User: What surface does this nanobody cover? Its target is an inhibitor I9 domain-containing protein from Psathyrellaceae.

Target: MSETGKFIVVFKDGVTSAQIDDYASKVNQAGGDVKNRFDQSGGILNGFSATIPTSFLGNLQGDDLISYIEPDGVVTTQAL

Starting nanobody: EVQLVESGGGLVQPGRSLTLSCAASGFTLSGYAMGWYRQAPGKQRELVAAIYRELLTYADSVKGRFTISRDNAKNSIYLQMNSLRPEDTALYYCARADLGFDIPLELVWGQGTQVTVSS

Predicted structure:
Amino acid sequence: MSETGKFIVVFKDGVTSAQIDDYASKVNQAGGDVKNRFDQSGGILNGFSATIPTSFLGNLQGDDLISYIEPDGVVTTQAL
Amino acid sequence: EVQLVESGGGLVQPGRSLTLSCAASGFTLSGYAMGWYRQAPGKQRELVAAIYRELLTYADSVKGRFTISRDNAKNSIYLQMNSLRPEDTALYYCARADLGFDIPLELVWGQGTQVTVSS
Repeated sequence: MSETGKFIVVFKDGVTSAQIDDYASKVNQAGGDVKNRFDQSGGILNGFSATIPTSFLGNLQGDDLISYIEPDGVVTTQAL
Repeated sequence: EVQLVESGGGLVQPGRSLTLSCAASGFTLSGYAMGWYRQAPGKQRELVAAIYRELLTYADSVKGRFTISRDNAKNSIYLQMNSLRPEDTALYYCARADLGFDIPLELVWGQGTQVTVSS
């Protein structure tokens, strides 16, 4: 059973890339893995894709800088 | 194949309005982040406005004057440009981004439509 999921994290308008850097670090420190940044390449969306521990999602969902979090898929460790 | 075709550019006087259109083919645009970029002579391409689901983003220089919208039935996005200024003169591009987890961010560009605001 996977303890992580794949998500797209979308920040509110006006959130800076430096603030998003801090958040990416928090995800990595919590045992996640930030995969793609959408705010740096062309700047079309303030956000990133990441694997995020399910135990950490509550911290993100309650955060004032985040607009919403989309699941991209659920990775199961039992597949094989 | 995937294409983005911009239209609606032209020569206008300051204070006037234009509406840009971007028709998408080869994909359904509602599932993607879509945006308008512009490039003035001698400058880097910059984001003007973007739409993803219900989130709208605008460059500070255009807030209150420009409006991005989407028409899913026509598979198109639009840029309503009001109160145009000479500094809005640029080649305007439509862009698509795929925000999937395993897909590196890569933008698909249209050919561009020229907007010229003469003082």

Model: It covers several strands and adjoining loops. Numbering each chain sequentially, the target offers hydrophobic F38, I44 and L45, along with Y68 and charged K6 and E70. All structures and outcomes here are computed predictions, untested by experiment.

User: The first trial is Y52E+L56F+D102K. What happens?

Model: In CDR2, Y52 rests against target L45 and Y68 and hydrogen-bonds to target E70, while L56 grazes target D13. In CDR3, D102 forms a salt bridge with target K6. The combination is expected to hurt greatly, and no reliable binding arrangement emerges. Like charges facing target E70 and K6 may be responsible.

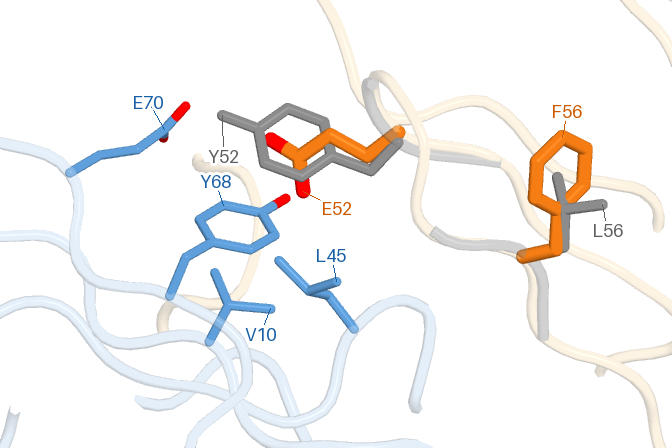
Y52E+L56F overlaid on the earlier pose near target V10, L45, Y68 and E70, with old side chains gray, new ones orange and target residues blue. Dashes in these pictures mark polar contacts in a single prediction; the text follows the consensus of the predictions, so the two can differ.

User: What about L107M?

Model: L107 in CDR3 only brushes target I44. The variant scores about level with the start, which stays. Methionine makes similarly faint contact, probably explaining the tolerance.

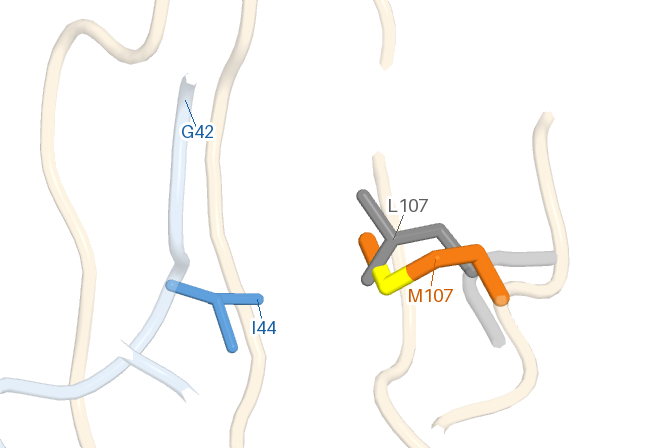
L107M beside target G42 and I44.

User: And G35S+A50D+D102E?

Model: G35 and A50 lightly touch target I44, and D102 pairs with target K6. This scores below the start. E102 keeps the salt bridge, so the cost may come from polar groups near target I44 and L45, though no substitution is isolated.

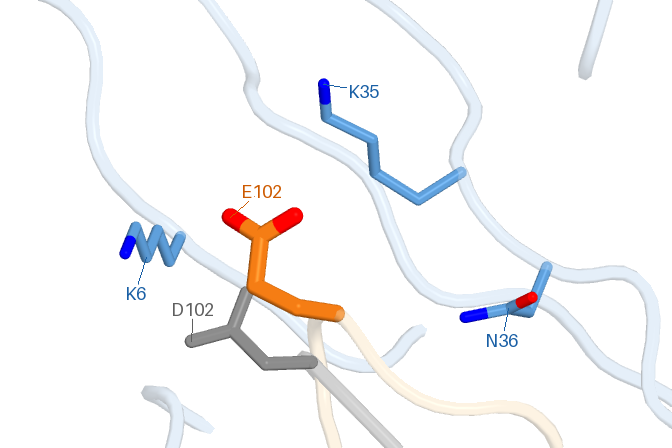
D102E with target K6, K35 and N36.

User: How does A33M+R53Q+L55M fare?

Model: A33 contacts target I44, R53 meets target Y68 and salt-bridges to target E70, and L55 touches target V10. The variant is a poorer predicted binder. Its placement is uncertain, so losing the charge pair is only a possible cause.

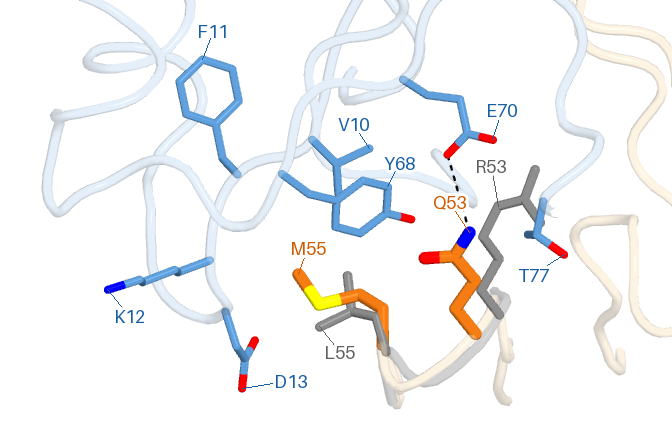
R53Q+L55M near target V10, K12, Y68 and E70.

User: What does F101L do?

Model: F101 in CDR3 nestles among target K6, K35, S49, A50, T51 and D72. The substitution makes little predicted difference and is not kept. Leucine reaches the same residues except target T51, suggesting that an aromatic ring is dispensable.

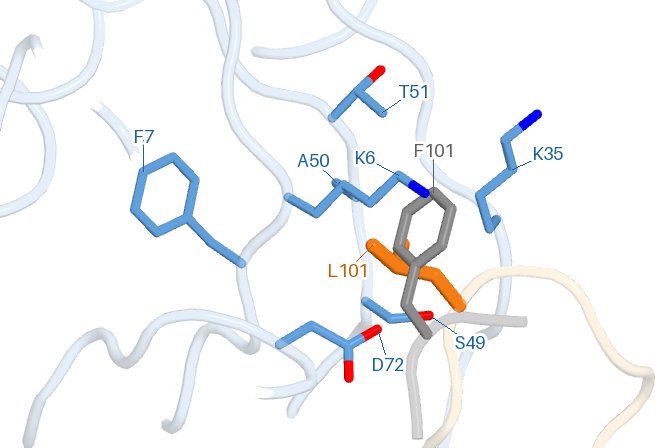
F101L among target K6, K35, S49 and D72.

User: And I103D?

Model: I103 makes a backbone hydrogen bond with target N36. Aspartate is expected to help, and this becomes the best design so far. That bond persists, while binder E54 and D102 gain backbone bonds to target Y68 and N36 respectively, and binder L105 reaches target I44. Aspartate may favor a better-fitting CDR3 shape.

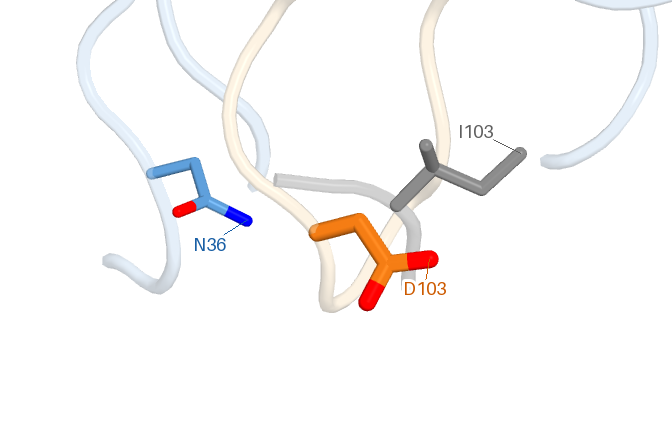
I103D next to target N36.

User: With D103 in place, what about A50L+Y58I?

Model: Binder A50 now lies against target I44, while Y58 has no consistent partner. The pair scores far below the best design so far, with no dependable pose. Leucine may crowd target I44, although losing the tyrosine could also matter.

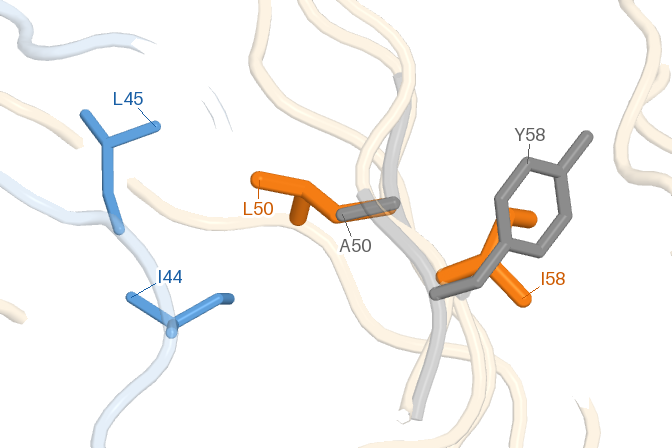
A50L+Y58I with target I44 and L45.

User: What comes of L99F+G100S+L105M?

Model: L99 contacts target F38, L45 and V75, G100 skims target N36, F38 and T76, and L105 meets target F38 and I44. The result is a better predicted binder, so all three carry forward. F99 covers target I8, F38 and L45, M105 lies against target F38, S41 and L45, and S100 makes only light contact. The hydrophobic patch is plausibly better filled, but the credit belongs to the set.

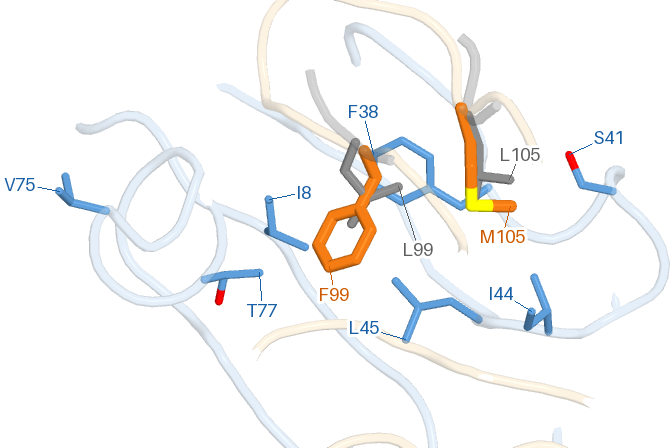
L99F+L105M with target I8, F38, S41, I44 and L45.

User: How about T57S+F101E?

Model: T57 touches target D13, and F101 occupies its site between target K6 and K35, with backbone bonds to target N36, S49 and D72. These substitutions are expected to hurt badly. The nanobody shifts, S57 grazes target I44, and E101 has no lasting contact. Despite its lysines, the site seems to prefer a nonpolar occupant.

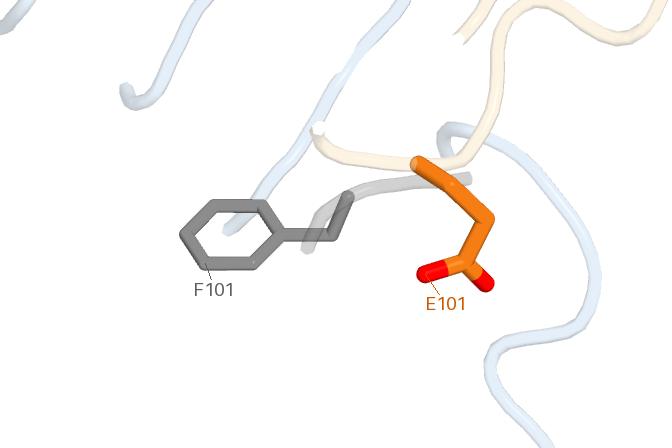
F101E, with the old binder overlaid on the new pose.

User: And E54Y+A97V+S100K?

Model: E54 has a backbone bond with target Y68, A97 contacts target I44, and S100 brushes target I8, N36, F38 and S49. This is a much poorer predicted binder, and it cannot be placed reliably. The larger side chains may not fit, but no contacts identify a culprit.

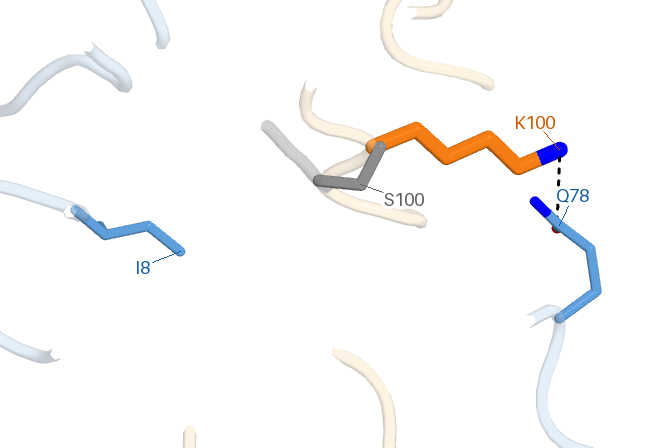
S100K near target I8 and Q78.

User: What about G35F+R53Y+F101E?

Model: G35 skims target I44, R53 pairs with target E70, and F101 fills the site by target K6. The trial scores far below the best design so far and yields no trustworthy pose. Crowding, a lost salt bridge and lost nonpolar packing could each contribute.

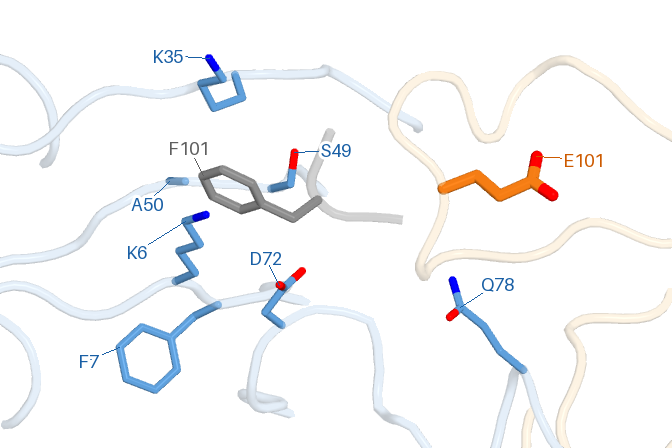
F101E overlaid on the earlier pose, near target K6, K35, S49 and D72.

User: And L56K+F101E?

Model: L56 grazes target D13, and F101 sits as before. This pair is also expected to hurt greatly. K56 keeps that faint contact, whereas E101 merely brushes target N36 and D72. Glutamate is never tried alone at 101, but its recurrence makes it the likely cause.

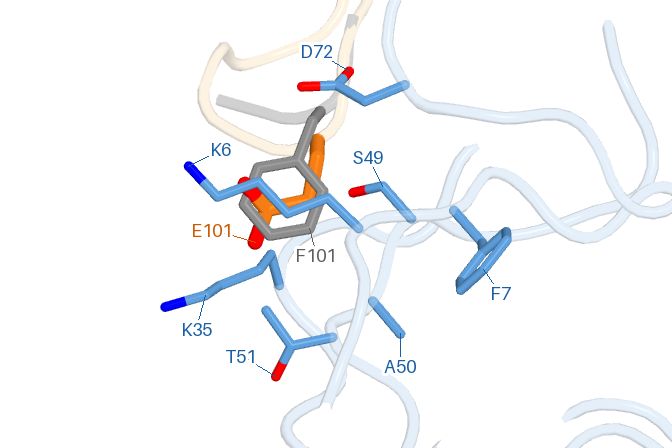
F101E with target K6, K35, T51 and D72.

User: What does F99W do?

Model: F99 lies on target I8, F38 and L45. Tryptophan scores below it. Those contacts remain, but binder F101 loses its hold on target D72, and binder D102 its backbone bond to target N36. The larger ring may displace the neighboring stretch of loop.

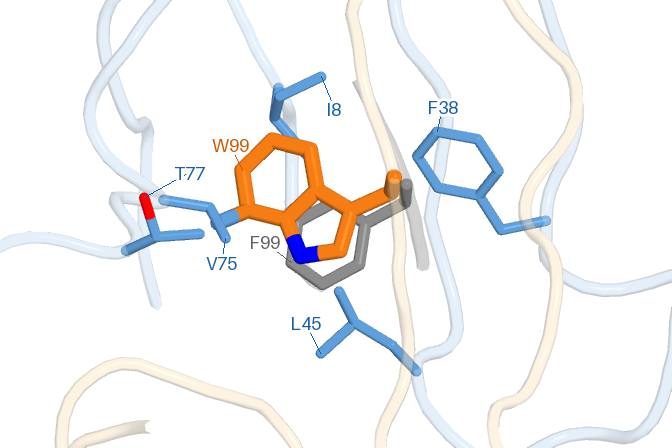
F99W against target I8, F38 and L45.

User: How does Y32F+Y52N+F101W fare?

Model: Y32 has no regular contact, Y52 spans target V10, L45, Y68 and E70, and F101 holds its usual site. The variant is a far poorer predicted binder. F32 reaches target T76, and W101 keeps the packing but loses backbone bonds to target S49 and D72. N52 contacts only target Y68, so the missing tyrosine is a plausible contributor.

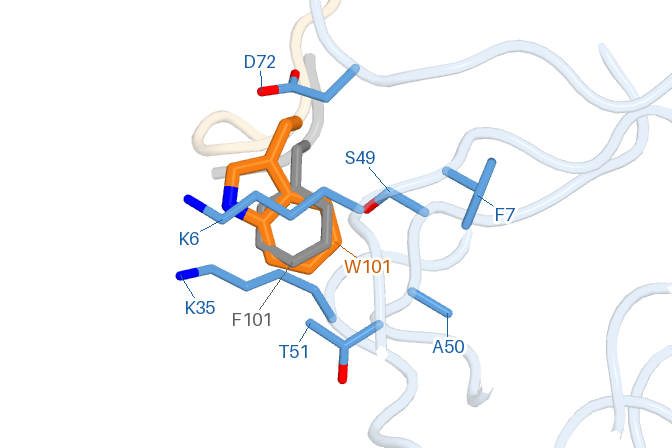
F101W among target K6, K35, S49 and D72.

User: And L55Y+M105L?

Model: L55 now rests on target K12, and M105 on target F38, S41 and L45. The combination scores far below the best design so far. Y55 moves to target S67 and Y68, L105 trades target S41 for I44, and binder E54 loses its bond to target Y68. Since earlier designs accommodate L105, a disturbed CDR2 seems the likelier cause.

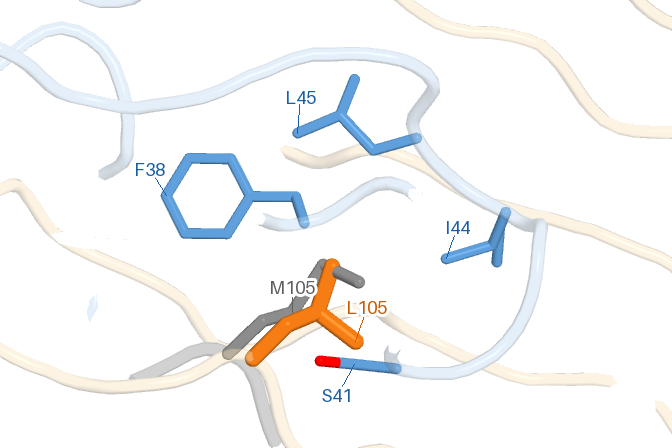
M105L with target F38, S41, I44 and L45.

User: What about Y32R+E106T?

Model: Neither Y32 in CDR1 nor E106 in CDR3 consistently touches the target. The pair is expected to help and is kept. R32 just reaches target T77, and T106 still has no stable partner, so the contacts do not explain the gain.

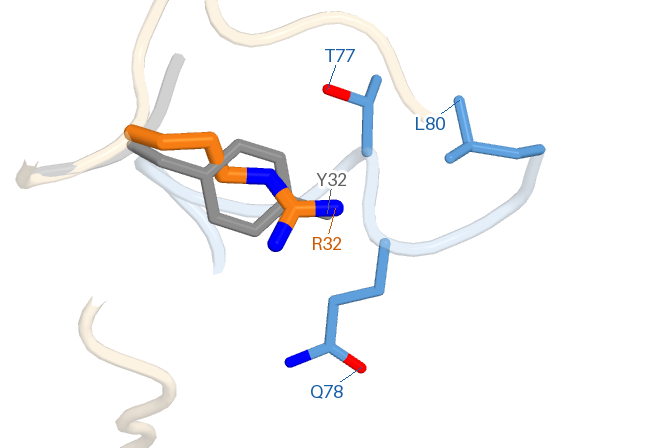
Y32R near target T77, Q78 and L80.

User: Which design is best overall?

Model: The one carrying Y32R+L99F+G100S+I103D+L105M+E106T, a far better predicted binder than the start, with a confidently modelled interface.

Final nanobody: EVQLVESGGGLVQPGRSLTLSCAASGFTLSGRAMGWYRQAPGKQRELVAAIYRELLTYADSVKGRFTISRDNAKNSIYLQMNSLRPEDTALYYCARADFSFDDPMTLVWGQGTQVTVSS

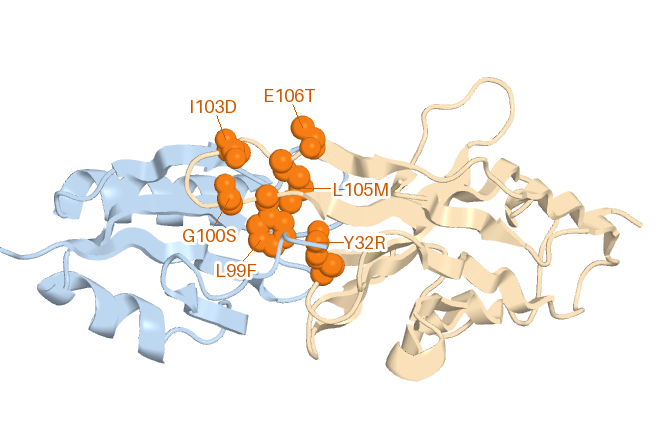
The final complex, with the target pale blue, the binder pale orange and side chains that differ from the start as orange spheres.

User: What does this target want from a binder?

Model: The predictions favor hydrophobic cover for target I8, F38 and L45, supplied by binder F99 and M105, which arrive together with S100. Binder position 101 suits phenylalanine or leucine, and aspartate is preferred to isoleucine at 103. In CDR2, they favor keeping aromatic Y52 and positive R53 against target Y68 and E70, with binder E54 making a backbone bond alongside. Around target I44, binder positions 33, 35, 50 and 97 appear best left small.

They disfavor tryptophan at binder position 99. On evidence from combined substitutions only, they also argue against glutamate at 101, replacing Y52 or R53, tyrosine at 55, and extra bulk or charge at the small positions facing target I44.